User: The long-chain acyl-CoA thioesterase FadM presents a mixed surface: a strand with backbone groups available for hydrogen bonding, surrounded by both greasy and charged side chains. How can a 66-residue minibinder satisfy all of that?

Target: MPFRTEIKVRGYHLDLYGHVNNARYLEFLEEARWGMMESHGDLPWFMQQRYALVVSRIDINYRRPATMGDVIVVETEMARLEERACIVAQRIVRADNGKVVAEAEVTIAVVHPQTPGALAMTGEIADRFNALAQAAQA

Starting binder: SARNLGIEFEVVVRVSDFESEYARYMREQRNSPSLQAYIARKRALIEILARKPWEEISPETLLSLF

Folding the sequences together gives this model.
Amino acid sequence: MPFRTEIKVRGYHLDLYGHVNNARYLEFLEEARWGMMESHGDLPWFMQQRYALVVSRIDINYRRPATMGDVIVVETEMARLEERACIVAQRIVRADNGKVVAEAEVTIAVVHPQTPGALAMTGEIADRFNALAQAAQA
Amino acid sequence: SARNLGIEFEVVVRVSDFESEYARYMREQRNSPSLQAYIARKRALIEILARKPWEEISPETLLSLF
């Protein structure tokens, strides 16, 4: 099962047309990634190693609006590793009917002060992200 | 940058082939001030990471790029 983060849409989330603002969806995705990492991501280890987890790209498809009072769920899973990035798949659905509000792929690099550029997704770094993938499948 | 991070932040807004009033509206919002402000804030945080000693940056700030 993907990691799930429930959000109640409030007035301060809305644009002038009464729909959740497009940047707010990015903040909802970020909240959900934090939830996944806090639950299963071994954040203390990353902090001890002095790694930064840096989003380099969000590919997002906005499919349906959400409005005040709606309950939406952000579903988050580690989808795959690439040579120097991990890809996190996220989908926002309405809690009441499961219809998709938005879907995204988020590209994440790991950086360290002693190494130029993104670190390779190998070894203990890869182990942590693969453990996230396994937790989502349980 | 000072650390040569080689990382730029971008948001790619895709619109499905389904053509609705909402889809059209979201295409028009691709360059909205709120989206551009979000992008600018994330790029500014990456710039801090590139230019400041990491000893001066809190662990929470380092993770806030996630």

Advisor: We can compare each mutant with the incumbent, the best design so far, on which its swaps are made. All structures and binding effects here are computed predictions, not measurements.

User: I need a binder at least as good as the starting one. Does Ser20Pro clear that bar?

Advisor: Yes, it is predicted to surpass it. Neither side chain keeps contact with the target, but nearby binder Arg14 and Ser16 gain backbone hydrogen bonds to target Tyr62, while the binder's far end loosens against target Ala52 and Leu53. Proline may steady the start of helix 1 and the preceding loop. This mutant becomes the incumbent.

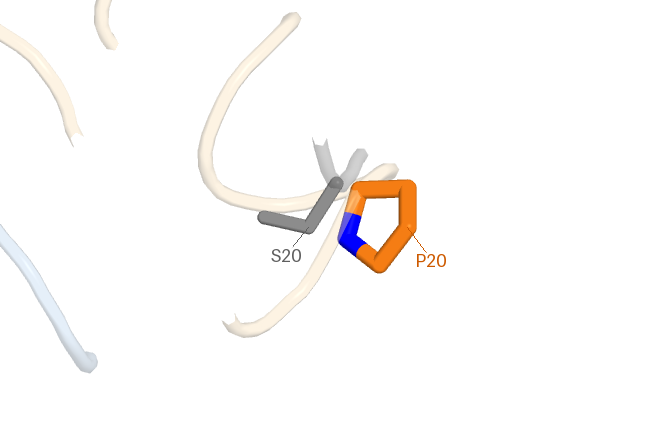
Ser20Pro, old side chain gray and new orange, with no target residue (blue in other close-ups) near enough to draw. Only one of the repeated predictions is pictured each time, with dashes for its possible hydrogen bonds; some don't hold up in repeat predictions, and the text doesn't count them.

User: What's the likely effect of Arg14Asn?

Advisor: Likely no real change in predicted binding. Both residues lie against target Asn61 and hydrogen-bond to target Ile60 and Tyr62. Those bonds use the backbone, which probably explains this strand position's tolerance.

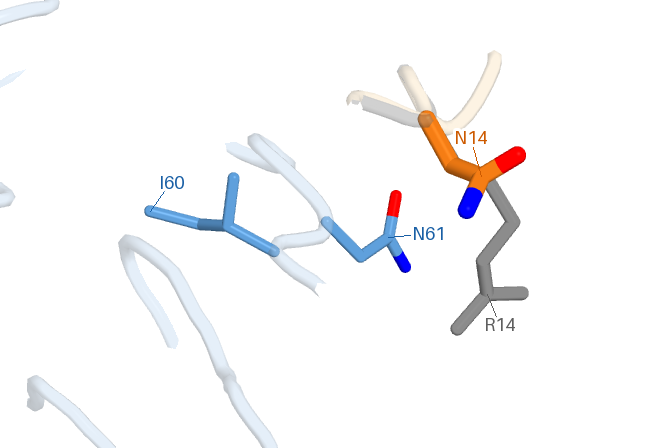
Arg14Asn beside target Ile60 and Asn61.

User: Determine whether binding rises after Arg3Lys.

Advisor: No, modelled binding stays flat. The loop arginine only grazes target Pro113, and lysine has no lasting partner. Losing binder Asn4's backbone bond to target Gly117 brings no evident penalty.

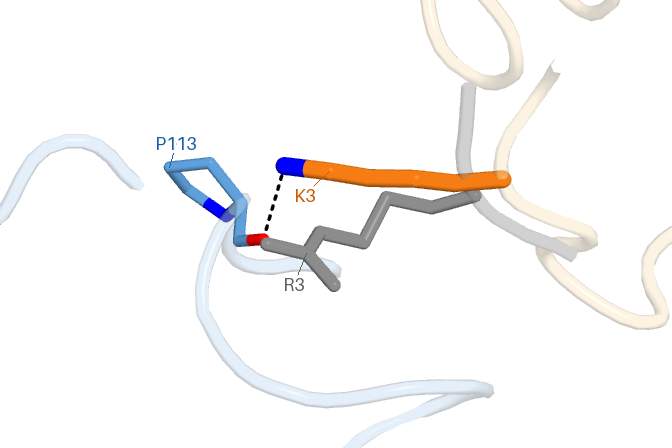
Arg3Lys near target Pro113.

User: Does Tyr38Arg with Arg41Tyr give better affinity than the incumbent has?

Advisor: No, predicted affinity is about equal. On helix 2, Tyr38 covers target Leu26 and Glu27 and hydrogen-bonds to Glu30; arginine trades this for a salt bridge to Glu30. Position 41 loses its faint contacts, while binder Leu35 settles closer to the target. Gains and losses may cancel.

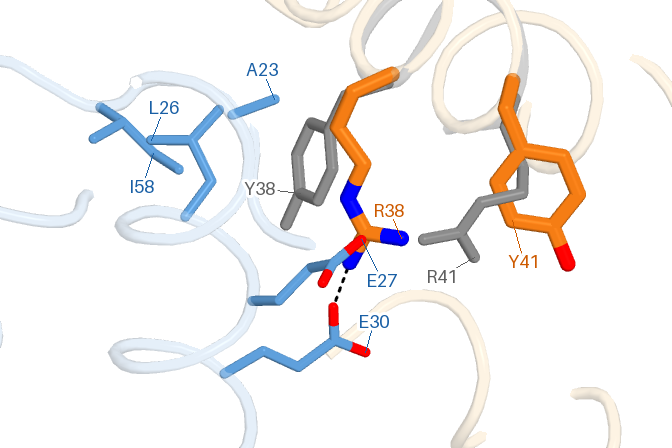
Tyr38Arg and Arg41Tyr with target Leu26, Glu27 and Glu30.

User: Is Phe66Tyr at least as good as the incumbent?

Advisor: Yes, it is predicted to match it. Either ring at the binder's end nestles among target Arg33, Met37, Leu53 and Ile108, although the backbone hydrogen bond to Arg33 disappears. The added hydroxyl seems to offer no advantage.

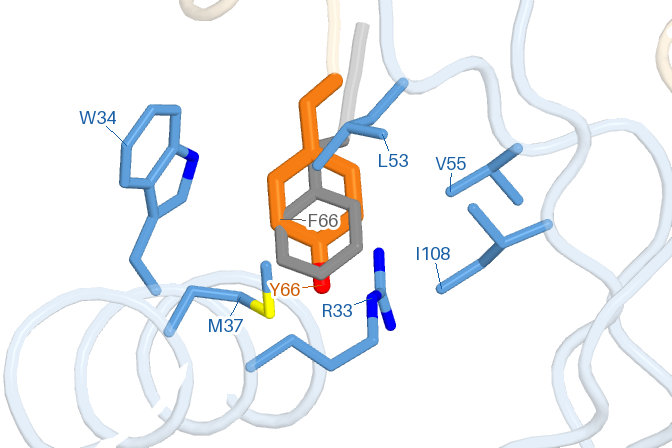
Phe66Tyr among target Arg33, Met37, Leu53 and Ile108.

User: What should I expect from Glu55Arg?

Advisor: Little change in computed binding. The loop glutamate forms a salt bridge with target Arg50, and arginine finds nothing to replace it. That bridge apparently contributes little, as is common when water competes for the charges.

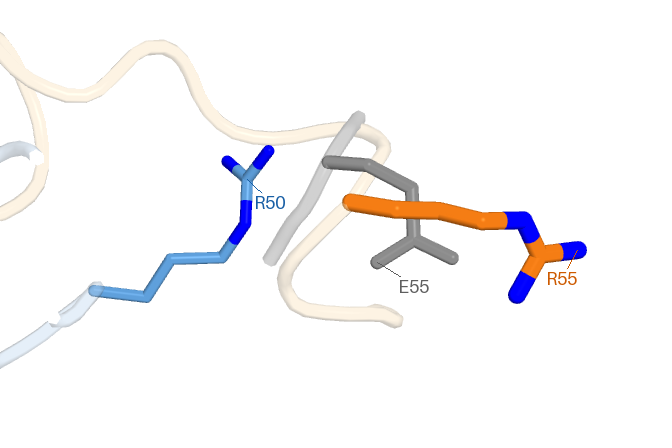
Glu55Arg beside target Arg50.

User: Does binding rise after Ile7Lys plus Val15Ile?

Advisor: No, it is predicted to fall. Binder Ile7 rests against target Val54, Ser56, Ala109 and Val111, and lysine gives up that patch. Position 15 skims target Asn61 and Tyr62 either way. A charge facing a mostly nonpolar surface is the plausible cause, though neither swap is tested alone.

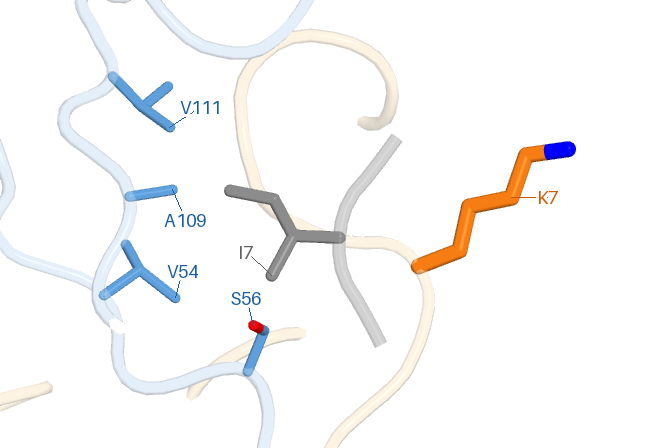
Ile7Lys with target Val54, Ser56, Ala109 and Val111.

User: Does Trp54Gln improve on the incumbent's affinity?

Advisor: No, expected affinity is about the same. The loop tryptophan spans target Arg50 to Ala52 and Val111 to Pro113. Glutamine covers less, but keeps Arg50 and Pro113 and hydrogen-bonds to target Gln114, which may compensate.

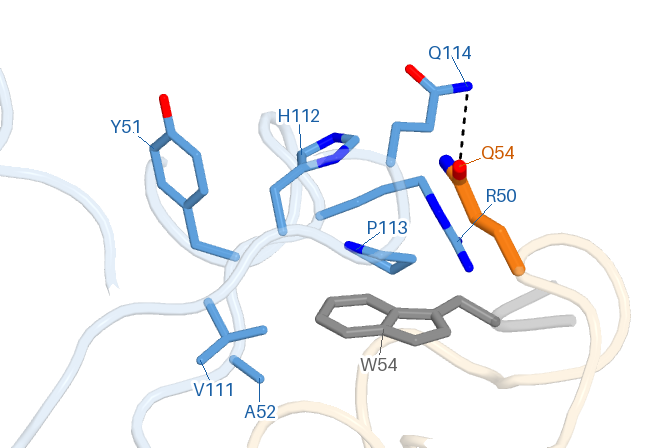
Trp54Gln with target Arg50, Pro113 and Gln114.

User: Does a mutant with Arg30Asn and Leu35Glu meet the incumbent's standard?

Advisor: No, it falls short in the predictions. Binder position 30 loses a glancing contact with target Asn22. Glu35, like the leucine before it, sits at the fringe of target Asn22, Ala23 and Leu26. A carboxylate may be poorly hydrated there, but these small contact changes don't settle the cause.

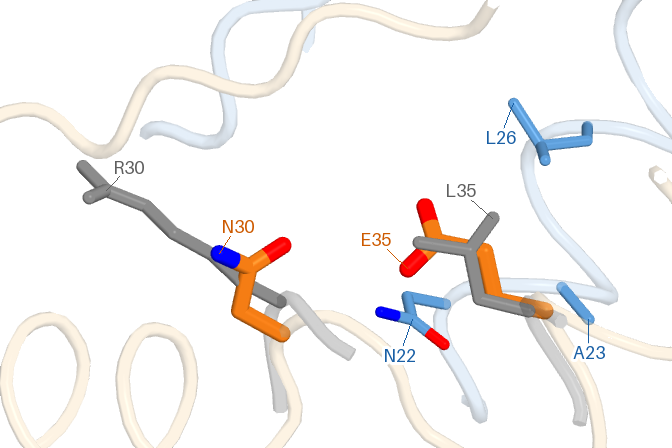
Arg30Asn and Leu35Glu with target Asn22, Ala23 and Leu26.

User: What's the likely effect of Ser16Val together with Trp54Leu?

Advisor: A predicted loss in binding. Valine lacks the hydroxyl that bonds to target Asn61, and it also loses the backbone bond to target Tyr62 and contact with Arg63. Leu54 keeps only part of tryptophan's footprint. Since glutamine is tolerated at 54, suspicion leans toward Ser16Val, without proof.

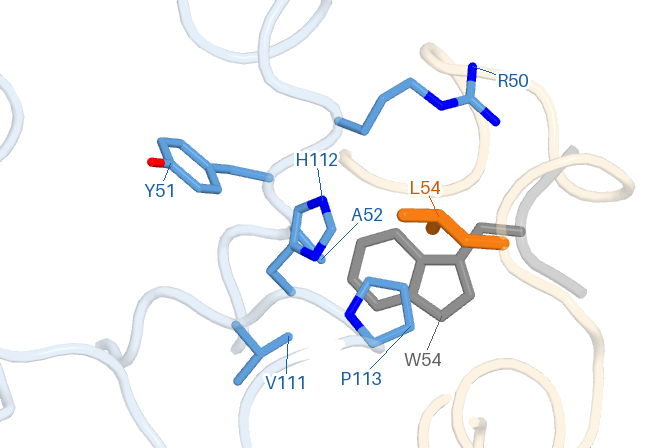
Trp54Leu with target Arg50, His112 and Pro113.

User: Determine whether Val13Ile raises binding.

Advisor: No, computed binding holds level. Both side chains reach from the binder's strand to target Tyr62, and the extra carbon finds no new partner.

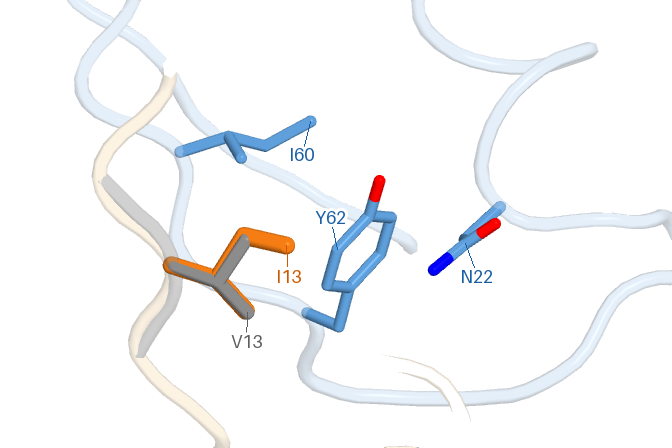
Val13Ile with target Asn22, Ile60 and Tyr62.

User: Is affinity better with Tyr22Glu?

Advisor: No, it is modelled as about equal. The helix 1 tyrosine lies against target His19, Arg63, Arg64 and Pro65, whereas glutamate meets target Tyr17. Meanwhile binder Asp17 gains a salt bridge to target Arg63, possibly offsetting the lost ring.

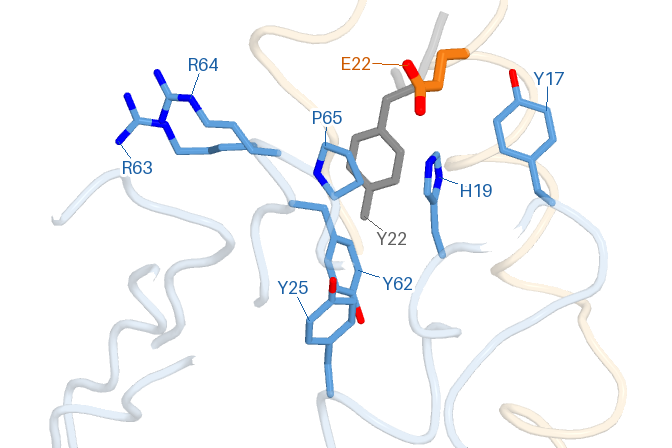
Tyr22Glu with target Tyr17, His19, Arg63, Arg64 and Pro65.

User: I need to at least match the incumbent. Does Trp54Phe manage that?

Advisor: Yes, the prediction is a tie. The smaller ring retains target Arg50 and Pro113, and binder Leu62 picks up target Ala52, which position 54 releases. Tryptophan's full bulk appears dispensable.

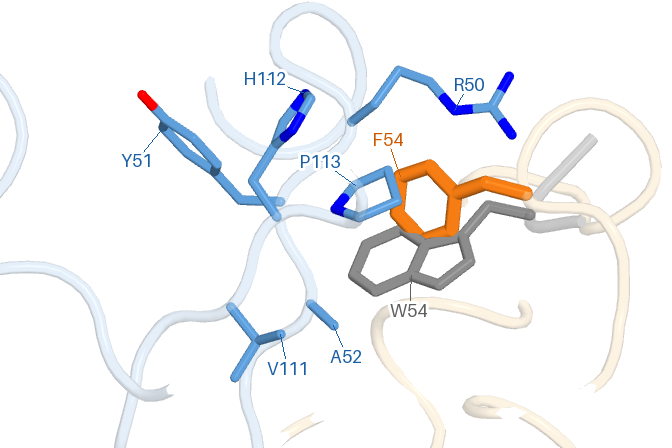
Trp54Phe with target Arg50, Ala52 and Pro113.

User: What are Phe9Arg and Leu49Phe likely to do together?

Advisor: They bring a large loss in predicted binding. Binder Phe9 lies across target Val55, Ser56 and Ile58; arginine keeps only Val55, hydrogen-bonding to its backbone. Position 49 loses its light contacts with target Ala52, Val54 and Val111. Removing aromatic cover beside the paired strands could be costly, but the bulkier Phe49 may share the blame.

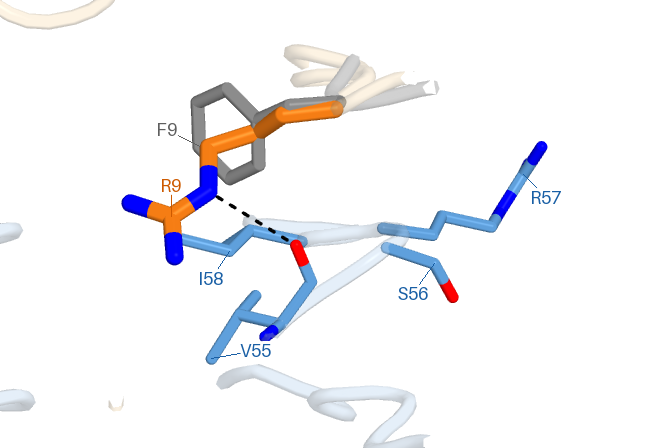
Phe9Arg with target Val55, Ser56, Arg57 and Ile58.

User: Does binding go up with Glu8Ala?

Advisor: No, it is expected to stay flat. Either loop residue merely brushes target Ser56, so there seems little to lose. The incumbent still carries only Ser20Pro.

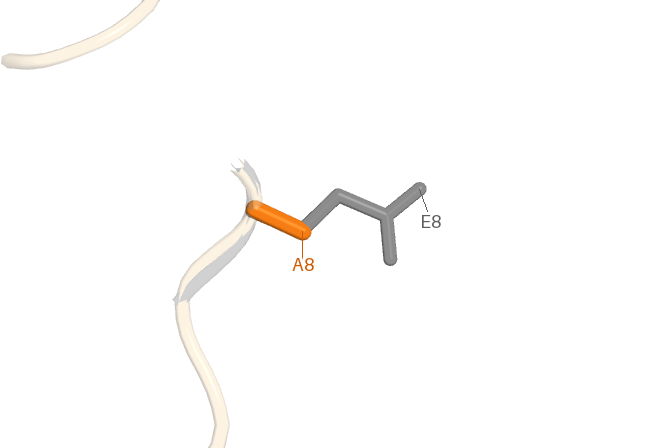
Glu8Ala, with no target residue near enough to draw.

User: Does Phe18Asp give better affinity than the incumbent has?

Advisor: Yes, better predicted affinity. The loop phenylalanine leans on target Arg63 and Arg64, whereas aspartate forms salt bridges with both, and binder Glu19 also comes against Arg64. A negative charge probably suits these adjacent arginines better than a ring does. Phe18Asp joins Ser20Pro in the incumbent.

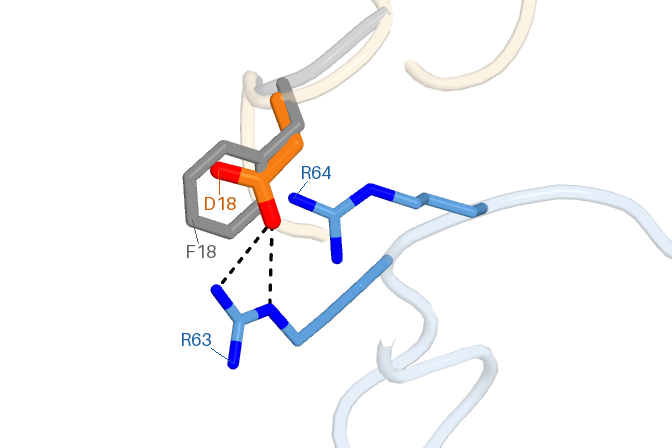
Phe18Asp beside target Arg63 and Arg64.

User: Does Leu63Arg with Ser64Gly clear that new bar?

Advisor: Yes, it is predicted to exceed it. On helix 3, Leu63 contacts target Trp34, Met47 and Leu53; arginine keeps only Trp34 and adds a backbone hydrogen bond to it. Ser64 skims target Glu30 and Trp34, glycine only Glu30. Elsewhere, binder Leu49 gains target Val111, but binder Lys42 nears the like charge of target Arg33. Glycine might let the helix end adjust, though the contacts don't clearly explain the gain and neither swap is isolated. Both are kept.

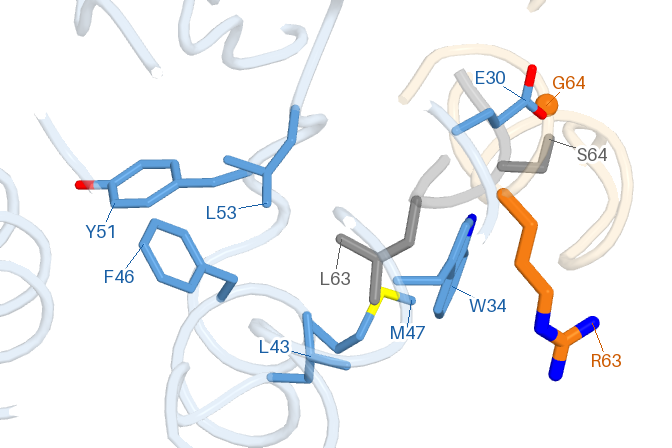
Leu63Arg and Ser64Gly with target Glu30, Trp34, Met47 and Leu53.

User: Which design ranks highest overall?

Advisor: The one carrying Phe18Asp, Ser20Pro, Leu63Arg and Ser64Gly. It is predicted to bind far better than the start, with a confidently modelled interface.

Its sequence: SARNLGIEFEVVVRVSDDEPEYARYMREQRNSPSLQAYIARKRALIEILARKPWEEISPETLRGLF

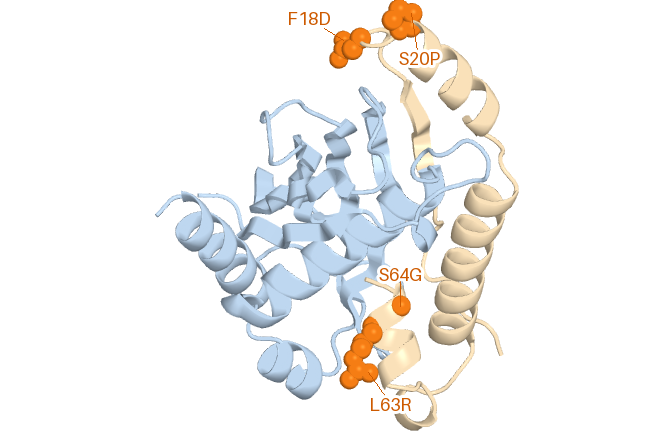
The whole final complex, target pale blue and binder pale orange, with side chains that differ from the start as orange spheres.

User: So what does this target want from a binder?

Advisor: The predictions favor backbone pairing, with binder positions 10, 12, 14 and 16 bonding along target Ser56 to Tyr62. Beside it they favor nonpolar cover from binder Ile7 and Phe9. Where the strand ends, they favor a small hydrogen-bonding serine at 16, aspartate at 18 facing target Arg63 and Arg64, and proline at 20 opening the helix.

Around that core, binder Tyr38, Arg41 and Lys42 offer polar partners to target Glu30, and an aromatic ring at 66 sits by target Met37, Leu53 and Ile108. Binder Arg63 and Gly64 are favored as a pair. Positions 3, 8, 13, 14, 22, 54 and 55 tolerate the single swaps tried, so even a broad contact need not be essential.

The changes to avoid, each inferred from a double mutant, are charges at the binder's nonpolar positions 7, 9 and 35, and loss of the hydroxyl at 16.